# Side-chain swaps in a nanobody against 5-carboxymethyl-2-hydroxymuconate Delta-isomerase

Our target is 5-carboxymethyl-2-hydroxymuconate Delta-isomerase from Flavobacterium.

Target sequence: MPHFIIDCSENVIRLKSADDIMQDVFNAALSTGLFDEAEIKVRINPFSYYNNGNSIKDFIHVFAYIMEGRNVEQKANLSKVIVSKLNRVLPEVPVISINIKDFEKASYFNKTMI

Starting nanobody, numbered sequentially along the chain: QVQLVESGGGLVQPGRSLRLSCAASGYTVSRGSMAWYRQAPGKQRELVASIFRDGSTNYADSVKGRFTISRDNGKNTVYLQMNSLKPEDTAVYYCNVGDGEYWGQGTQVTVSS

The predicted pose of the binder on its target:
């Protein structure tokens, strides 16, 4: 079920297409071996308005929401792999970051569970 | 249509072993994550063991060194080997695949003198 939500400055999708950036994050997540390919979800939000330390320098931030069960080392590797991939393909973007949050299994629900 | 059938539960004495099986149909067990959860009466369902697509595993602290999750891709089946069983391991054990997408009906494990 993992969700990777890419927030970025609008200029980022002019440097590299939104589809390609989403595919890069998808491929990086898949490469960790932690997720079923069919369950990886990626989407992108380009922002026209933002403030980064009183500047408009480019940024990318990935919100990764994953199911509980991975340990700290596995999550640290997921973070490293995604940020490293984004830095390789968009080295001109000065701010690239990620956070990972576990979904609590007990409160998770989706359509297949109806 | 995904179906999961757990088996191998039962009544055993403390210190003994059981092996749980989860046979999957409609989902290929090598494709994604599998987990065993357990629920004791009056408690929340808790994660026991996970196996991921790359074969890596994680365990709850309470079962580390005693329980082993594994899978047999040829039989499309996930296992939980439970050694050195304790009364506190008494619960209904559930197989889960697809990062919570699909659940089995559960198998009872009772550890009692």
């Amino acid at each position: 079920m993992p969700h990777f939500i890419i927030d970025c400055s609008e200029n980022v999708i002019r440097l590299k297409s939104a589809d390609d950036i989403m595919q890069d994050v998808f491929n990086a997540a898949l490469s960790t071996g932690l997720f079923d390919e069919a369950e990886i979800k990626v989407r992108i939000n380009p922002f026209s308005y933002y403030n980064n330390g009183n500047s408009i320098k480019d940024f990318i931030h990935v919100f990764a929401y994953i199911m509980e069960g991975r340990n700290v080392e596995q999550k640290a590797n997921l973070s490293k792999v995604i940020v490293s991939k984004l830095n390789r393909v968009l080295p001109e973007v000065p701010v690239i970051s990620i956070n990972i949050k576990d979904f609590e299994k007990a409160s998770y629900f989706n359509k297949t569970m109806i | 249509q995904v179906q999961l059938v757990e088996s191998g539960g039962g009544l055993v004495q403390p210190g003994r072993s059981l092996r749980l099986s989860c046979a999957a149909s409609g989902y290929t067990v090598s494709r994604g994550s599998m987990a065993w959860y357990r629920q004791a009466p009056g408690k929340q369902r808790e994660l026991v063991a996970s196996i991921f697509r790359d074969g890596s595993t994680n365990y709850a602290d309470s079962v580390k060194g005693r329980f082993t999750i594994s899978r047999d891709n040829g039989k499309n089946t996930v296992y939980l080997q439970m050694n050195s069983l304790k009364p506190e391991d008494t619960a209904v054990y559930y197989c889960n695949v697809g990062d919570g997408e699909y659940w089995g009906q559960g198998t009872q494990v009772t550890v009692s003198s």

Every complex here is a computed model, and every binding outcome is a prediction drawn from those models rather than a measurement.

## Y27W

We begin in the nanobody's CDR1, where Y27 hydrogen-bonds to D36 in a target loop. With Y27W, predicted binding is weaker. Tryptophan only grazes the target's D36 and E39, while the binder's R31 loses its salt bridge to D36 and E101 loses a backbone hydrogen bond. The larger ring probably disturbs the polar network around D36. The starting design remains the parent sequence, our best so far.

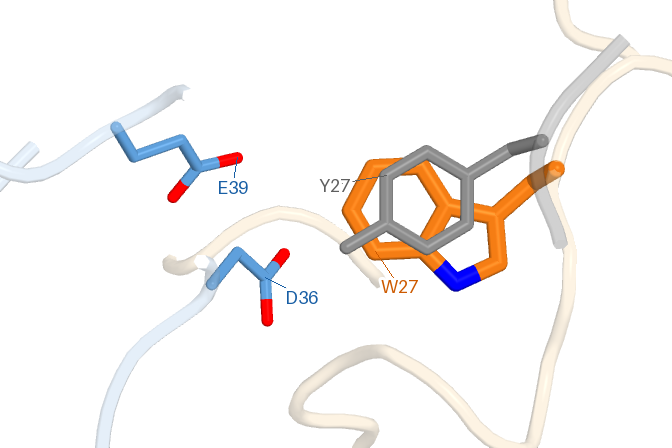
Y27W beside target D36 and E39, with the old side chain gray, the new one orange and target residues blue. Each close-up shows one of several predicted models, with close polar atoms joined by dashes; the discussion ignores those that don't recur across predictions.

## R53W

Next, R53W replaces a CDR2 arginine that hydrogen-bonds to the backbone of target L30 and F35, rests against G33 and bonds to it backbone to backbone. Predicted binding is greatly reduced, and the variant has no reliable placement on the target. Arginine can offer hydrogen bonds in several directions, which a rigid tryptophan is unlikely to reproduce. We keep R53.

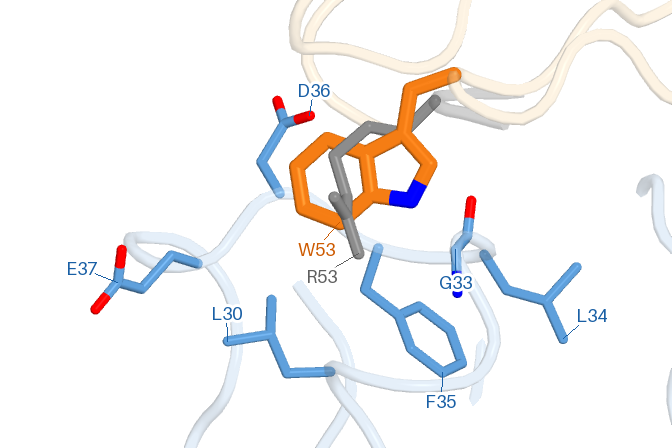
R53W with target L30 and G33 through E37.

## S56Q+G98E

This variant pairs S56Q with G98E. In CDR2, S56 hydrogen-bonds to target Q74; in CDR3, G98 only brushes target E39. Predicted binding is stronger, and both swaps enter the parent sequence.

Q56 reaches the backbone of target T32. E98 lies against target M67 and forms a salt bridge with R70, taking over those contacts from the binder's D99, while E101 loses a backbone bond to target T112. Longer side chains may suit both sites, but we cannot divide the credit.

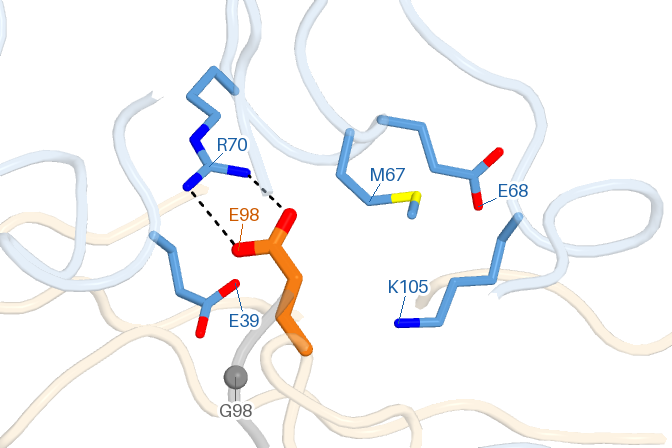
G98E with target E39, M67, E68, R70 and K105.

## R31L

Back in CDR1, R31 lies against target D36 and forms a salt bridge with it. Swap it for leucine, and predicted binding is much weaker. L31 makes only glancing contact with target F35, D36 and E37. The binder's D99 regains its bridge to target R70, but N58 no longer nestles against N71. The likely problem is that a hydrocarbon side chain cannot complement this acidic loop, so R31 stays.

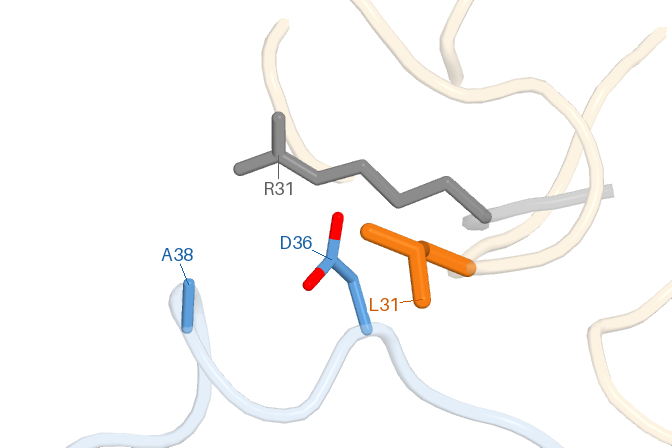
R31L near target D36 and A38.

## Q56L

Q56L replaces the glutamine that hydrogen-bonds to the backbone of target T32. The result is a large reduction in predicted binding. Leucine finds no lasting contact, although the binder's D99 picks up interactions with target M1 and R70. This suggests that the glutamine's polar tip matters more than its bulk. The parent sequence keeps Q56.

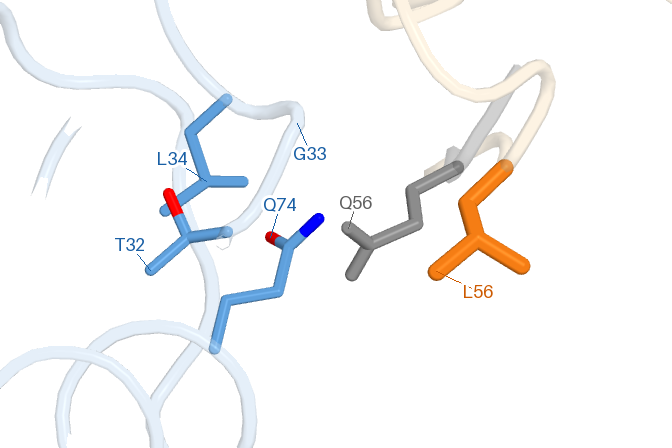
Q56L with target T32, G33, L34 and Q74.

## F52W+N96R

Now take F52W together with N96R. F52, in CDR2, sits against target L34, G69, R70 and Q74, while N96, in CDR3, hydrogen-bonds to target K105. Predicted binding is far weaker, with no dependable model of the complex. Tryptophan may crowd the phenylalanine's site, and arginine would bring positive charge toward a lysine. Either could be responsible, and neither is carried forward.

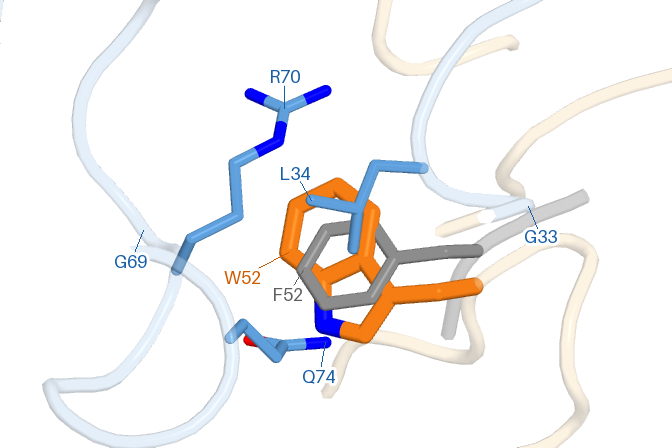
F52W with target G33, L34, G69, R70 and Q74.

## D99F

In the parent sequence, D99 of CDR3 rests against target E39, one negative charge beside another. With D99F, predicted binding is improved. Phenylalanine keeps the contact with E39, and the binder's G100 gains a backbone hydrogen bond to target T112. Relief of charge repulsion is a plausible reason, especially as the binder's E98 already pairs with target R70. F99 joins the parent sequence.

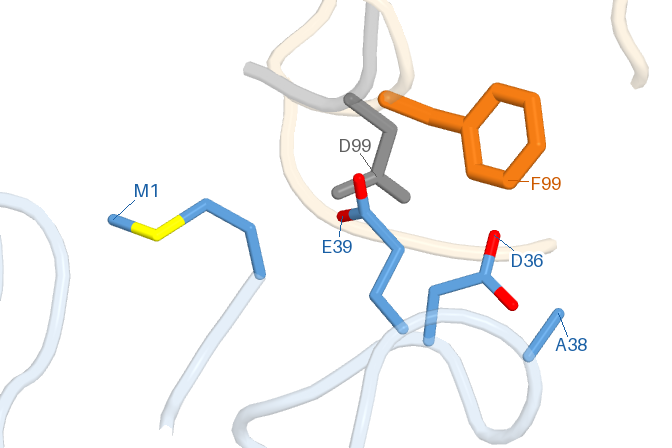
D99F with target M1, D36, A38 and E39.

## F52Y

F52Y adds just a hydroxyl to the binder ring that contacts target L34, R70 and Q74. Predicted binding is sharply reduced, and the modeled complex becomes uncertain. We might infer that the site lacks room at the ring's tip, or has no partner for a polar group there. Phenylalanine stays.

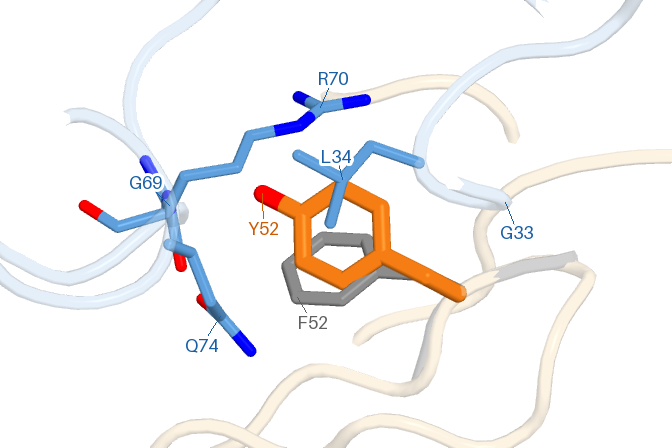
F52Y overlaid on the earlier design's pose, with target G33, L34, G69, R70 and Q74.

## V29I+E101R

Here V29I accompanies E101R. V29, in CDR1, has no persistent target contact. E101, in CDR3, now lies against target K105, Y108 and M113 and forms a salt bridge with K105. For this pair, predicted binding is much weaker, and no trustworthy pose emerges. Arginine beside the target's lysine could be repulsive, but isoleucine might also disturb CDR1. We leave both swaps behind.

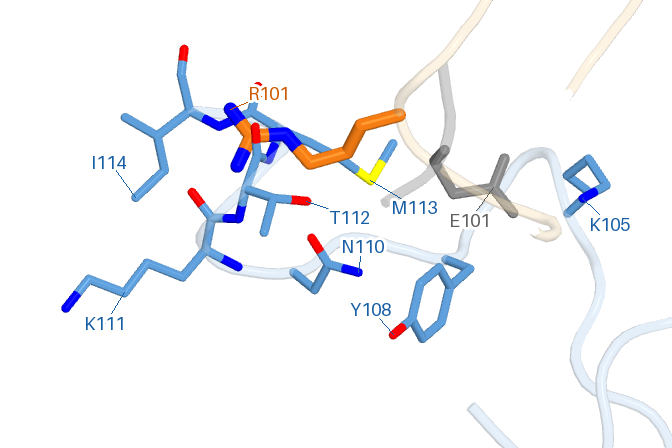
E101R overlaid on the earlier design's pose, with target K105, Y108 and N110 through I114.

## Q56L with F99 in place

We return to Q56L in the parent sequence carrying F99, where Q56 hydrogen-bonds to target Q74 as well as the T32 backbone. Predicted binding is again greatly reduced, and this time the nanobody cannot be placed with confidence. Leucine's side chain can make neither bond, which probably explains why it fares poorly in both backgrounds. Q56 remains.

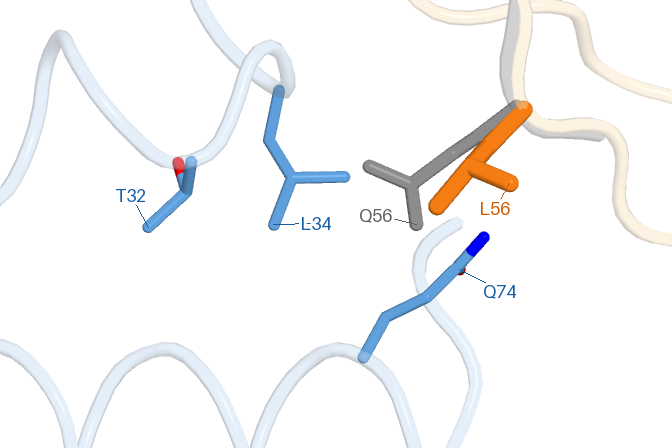
Q56L overlaid on the earlier design's pose, with target T32, L34 and Q74.

## Y27F+D54R

Y27F removes the CDR1 hydroxyl that bonds to target D36. Alongside it, D54R reverses the charge of a CDR2 residue that sits against target G33 and bonds to it backbone to backbone. Together they leave predicted binding far weaker and the binding mode unresolved. The missing hydroxyl could matter, as could a changed CDR2 shape next to the binder's R53, but we cannot separate them. The parent sequence stands.

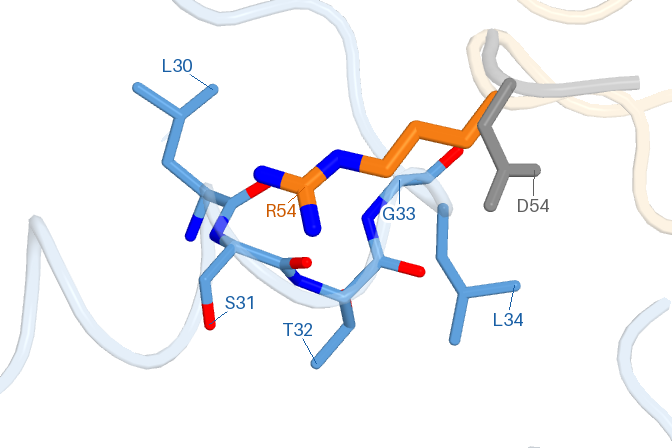
D54R overlaid on the earlier design's pose, with target L30 through L34.

## F52H

What about histidine at binder position 52, where phenylalanine meets target L34, R70 and Q74? F52H brings a large reduction in predicted binding and no credible pose. Histidine is aromatic but smaller and more polar, so it may be a poor match for the leucine and the hydrocarbon parts of the arginine and glutamine. We retain F52.

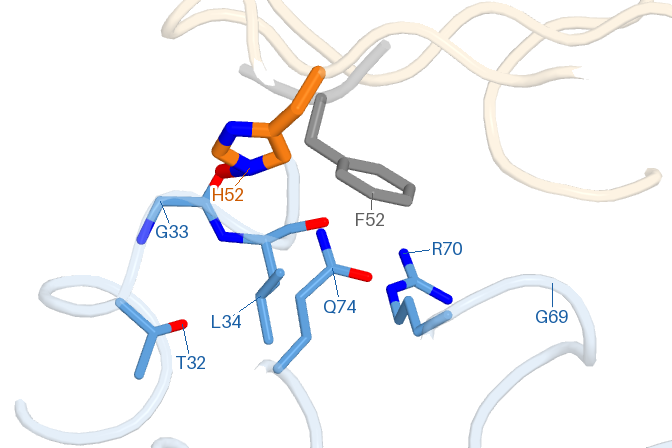
F52H with target T32, G33, L34, G69, R70 and Q74.

## E101G

E101G removes the CDR3 side chain that contacts target K105, Y108 and M113, including its salt bridge to K105. Predicted binding is stronger, and G101 enters the parent sequence. Glycine only skims target M113, so the contacts do not explain the gain. Perhaps it lets CDR3 adopt a more comfortable shape. A modeled salt bridge, then, is not always worth keeping.

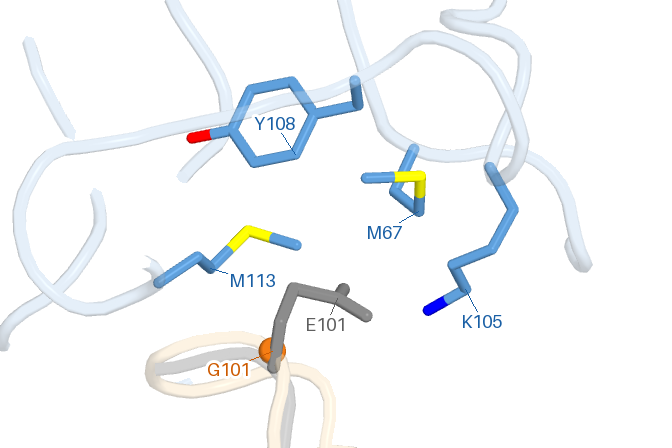
E101G with target M67, K105, Y108 and M113.

## F52S

With F52S, a small polar side chain replaces the binder ring lying against target L34, R70 and Q74. Predicted binding is much weaker, and the model offers no convincing arrangement of the partners. Serine probably leaves most of the ring's space empty, removing the close packing there. F52 stays in the parent sequence.

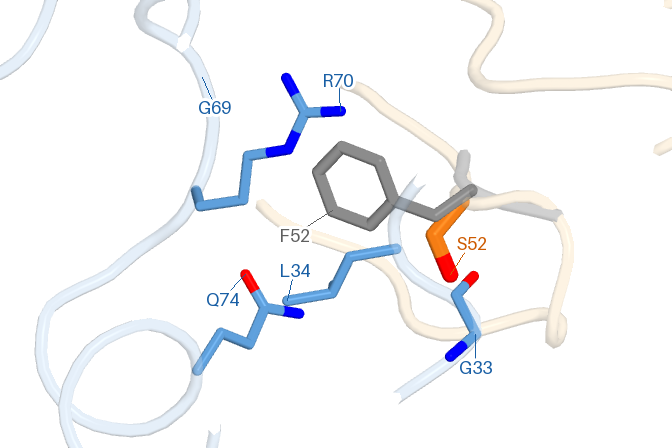
F52S overlaid on the earlier design's pose, with target G33, L34, G69, R70 and Q74.

## Q56N

Q56N keeps the amide but shortens the CDR2 side chain that bonds to target Q74 and the T32 backbone. Predicted binding is reduced. Asparagine hardly reaches Q74, the binder's T57 loses its backbone bond to that residue, and the binder's S33 loses its bonds to target L34 and R70. Reach appears to matter along with polarity, so we keep glutamine.

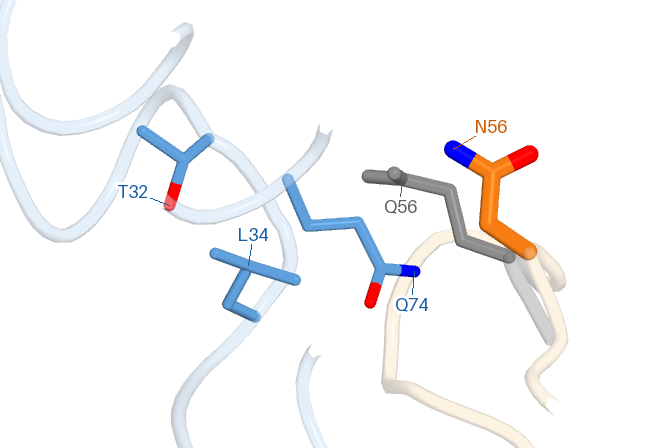
Q56N with target T32, L34 and Q74.

## S33R

The binder's S33, in CDR1, hydrogen-bonds to target R70 and the backbone of L34. When it becomes arginine, predicted binding is far weaker. R33 sits close to the positive charges of target R70 and K105. Although the binder's E98 gains a backbone bond to K105, its Y27 loses target D36, and its framework Y37 loses E68 and K105. Repulsion and bulk probably combine to unsettle the interface, and serine stays.

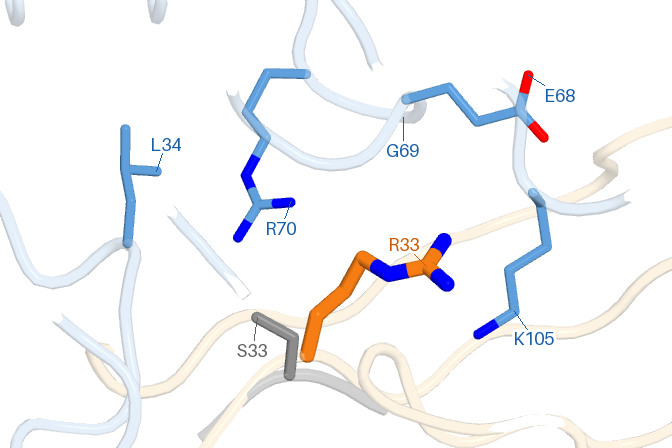
S33R with target L34, E68, G69, R70 and K105.

## E98D+F99D

This variant puts aspartate at neighboring CDR3 positions. E98 contacts target M67 and forms a salt bridge with R70, despite lying near E39; F99 rests against E39 and bonds to it through its backbone. With E98D+F99D, predicted binding is weaker.

D98 keeps the old contacts and adds a backbone bond to target K105, while D99 reaches target M1 and N110. But both aspartates lie near target E39, and the binder's Y27 loses its bond to D36. Renewed repulsion would fit what we saw with D99F, though the shorter residue at 98 may contribute. Neither swap is kept.

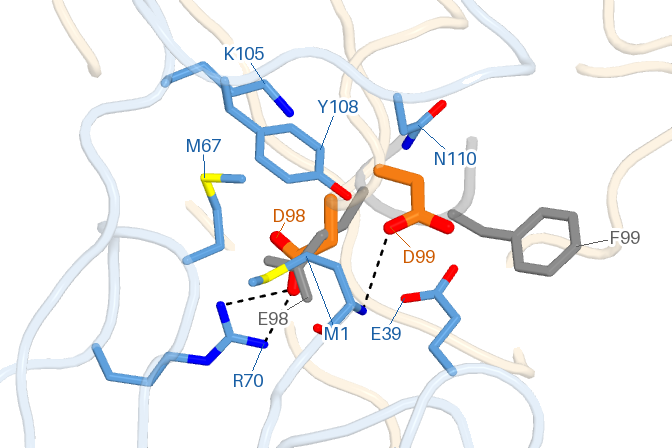
E98D+F99D with target M1, E39, M67, R70, K105, Y108 and N110.

## G32S

G32S adds a small side chain to a CDR1 glycine that only lightly touches target D36. Predicted binding is greatly reduced. Serine makes faint contact with target D36 and E39, and the binder's F52 gains contact with G69. However, the binder's Y27 loses its bond to D36, R31 stops packing against it, and R53 loses its bond to the target's L30 backbone. Glycine may allow a close fit or backbone shape that these residues need, so it remains.

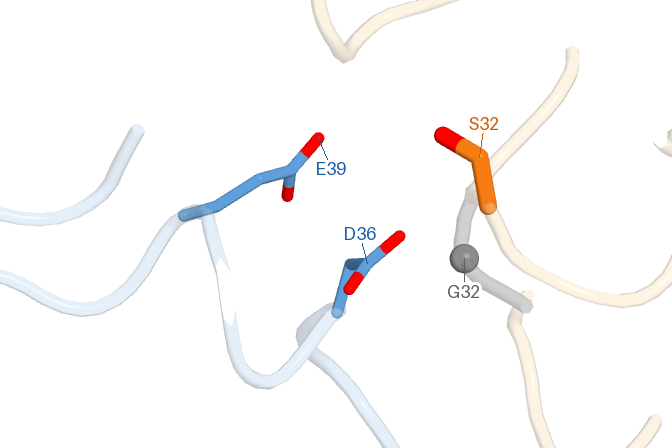
G32S beside target D36 and E39.

## F52M

F52M puts a flexible hydrophobic chain in place of the binder ring that meets target L34, R70 and Q74. Here predicted binding is much weaker, with no well-defined pose. Hydrophobic character alone seems insufficient. Taken with the other swaps at this position, that suggests a site suited to phenylalanine's particular size, flatness and nonpolar surface. The swap is dropped.

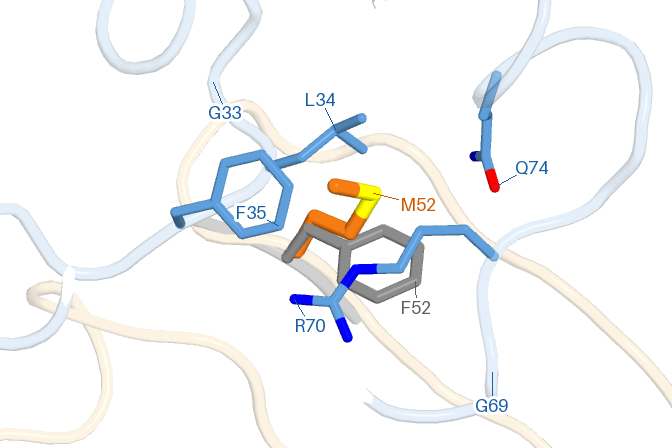
F52M overlaid on the earlier design's pose, with target G33, L34, F35, G69, R70 and Q74.

## S56Q+G98E+D99F+E101G

Our best design overall carries S56Q+G98E+D99F+E101G. Its predicted binding is far stronger than that of the starting nanobody, and its interface is modeled with confidence.

Final sequence: QVQLVESGGGLVQPGRSLRLSCAASGYTVSRGSMAWYRQAPGKQRELVASIFRDGQTNYADSVKGRFTISRDNGKNTVYLQMNSLKPEDTAVYYCNVEFGGYWGQGTQVTVSS

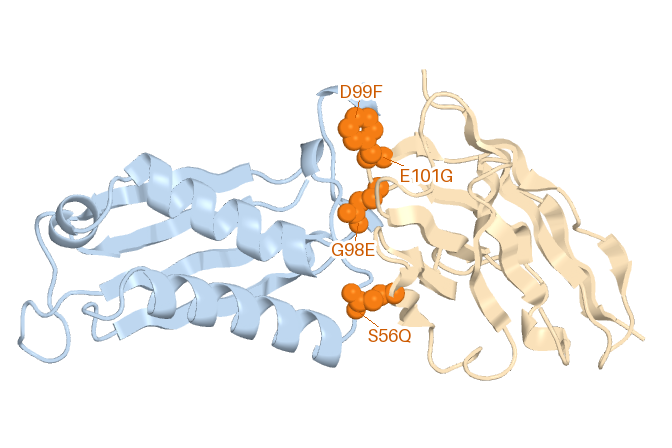
The whole final complex, with the target pale blue, the binder pale orange and side chains that differ from the start as orange spheres.

So what does this target want? Around its loop from G33 to D36, the predictions favor polar partners: the binder's Y27 and positively charged R31 at D36, R53 reaching the target backbone, and a small S33 linking target L34 and R70. Glycine at binder position 32 seems to support that arrangement. The binder's D54, N58 and Y37 also make modeled contacts, though none was tested alone.

Against target L34, R70 and Q74, the predictions favor phenylalanine at binder position 52 over every alternative tried. At 56 they favor glutamine, polar and long enough to reach target T32 and Q74. In CDR3, the favored combination is glutamate at 98 facing target R70, uncharged phenylalanine at 99 beside E39, and glycine at 101.

The predictions argue against adding positive charge near target R70 and K105, crowding negative charge around E39, or replacing the hydrogen-bonding side chains at binder positions 27, 31, 53 and 56 with hydrophobic ones.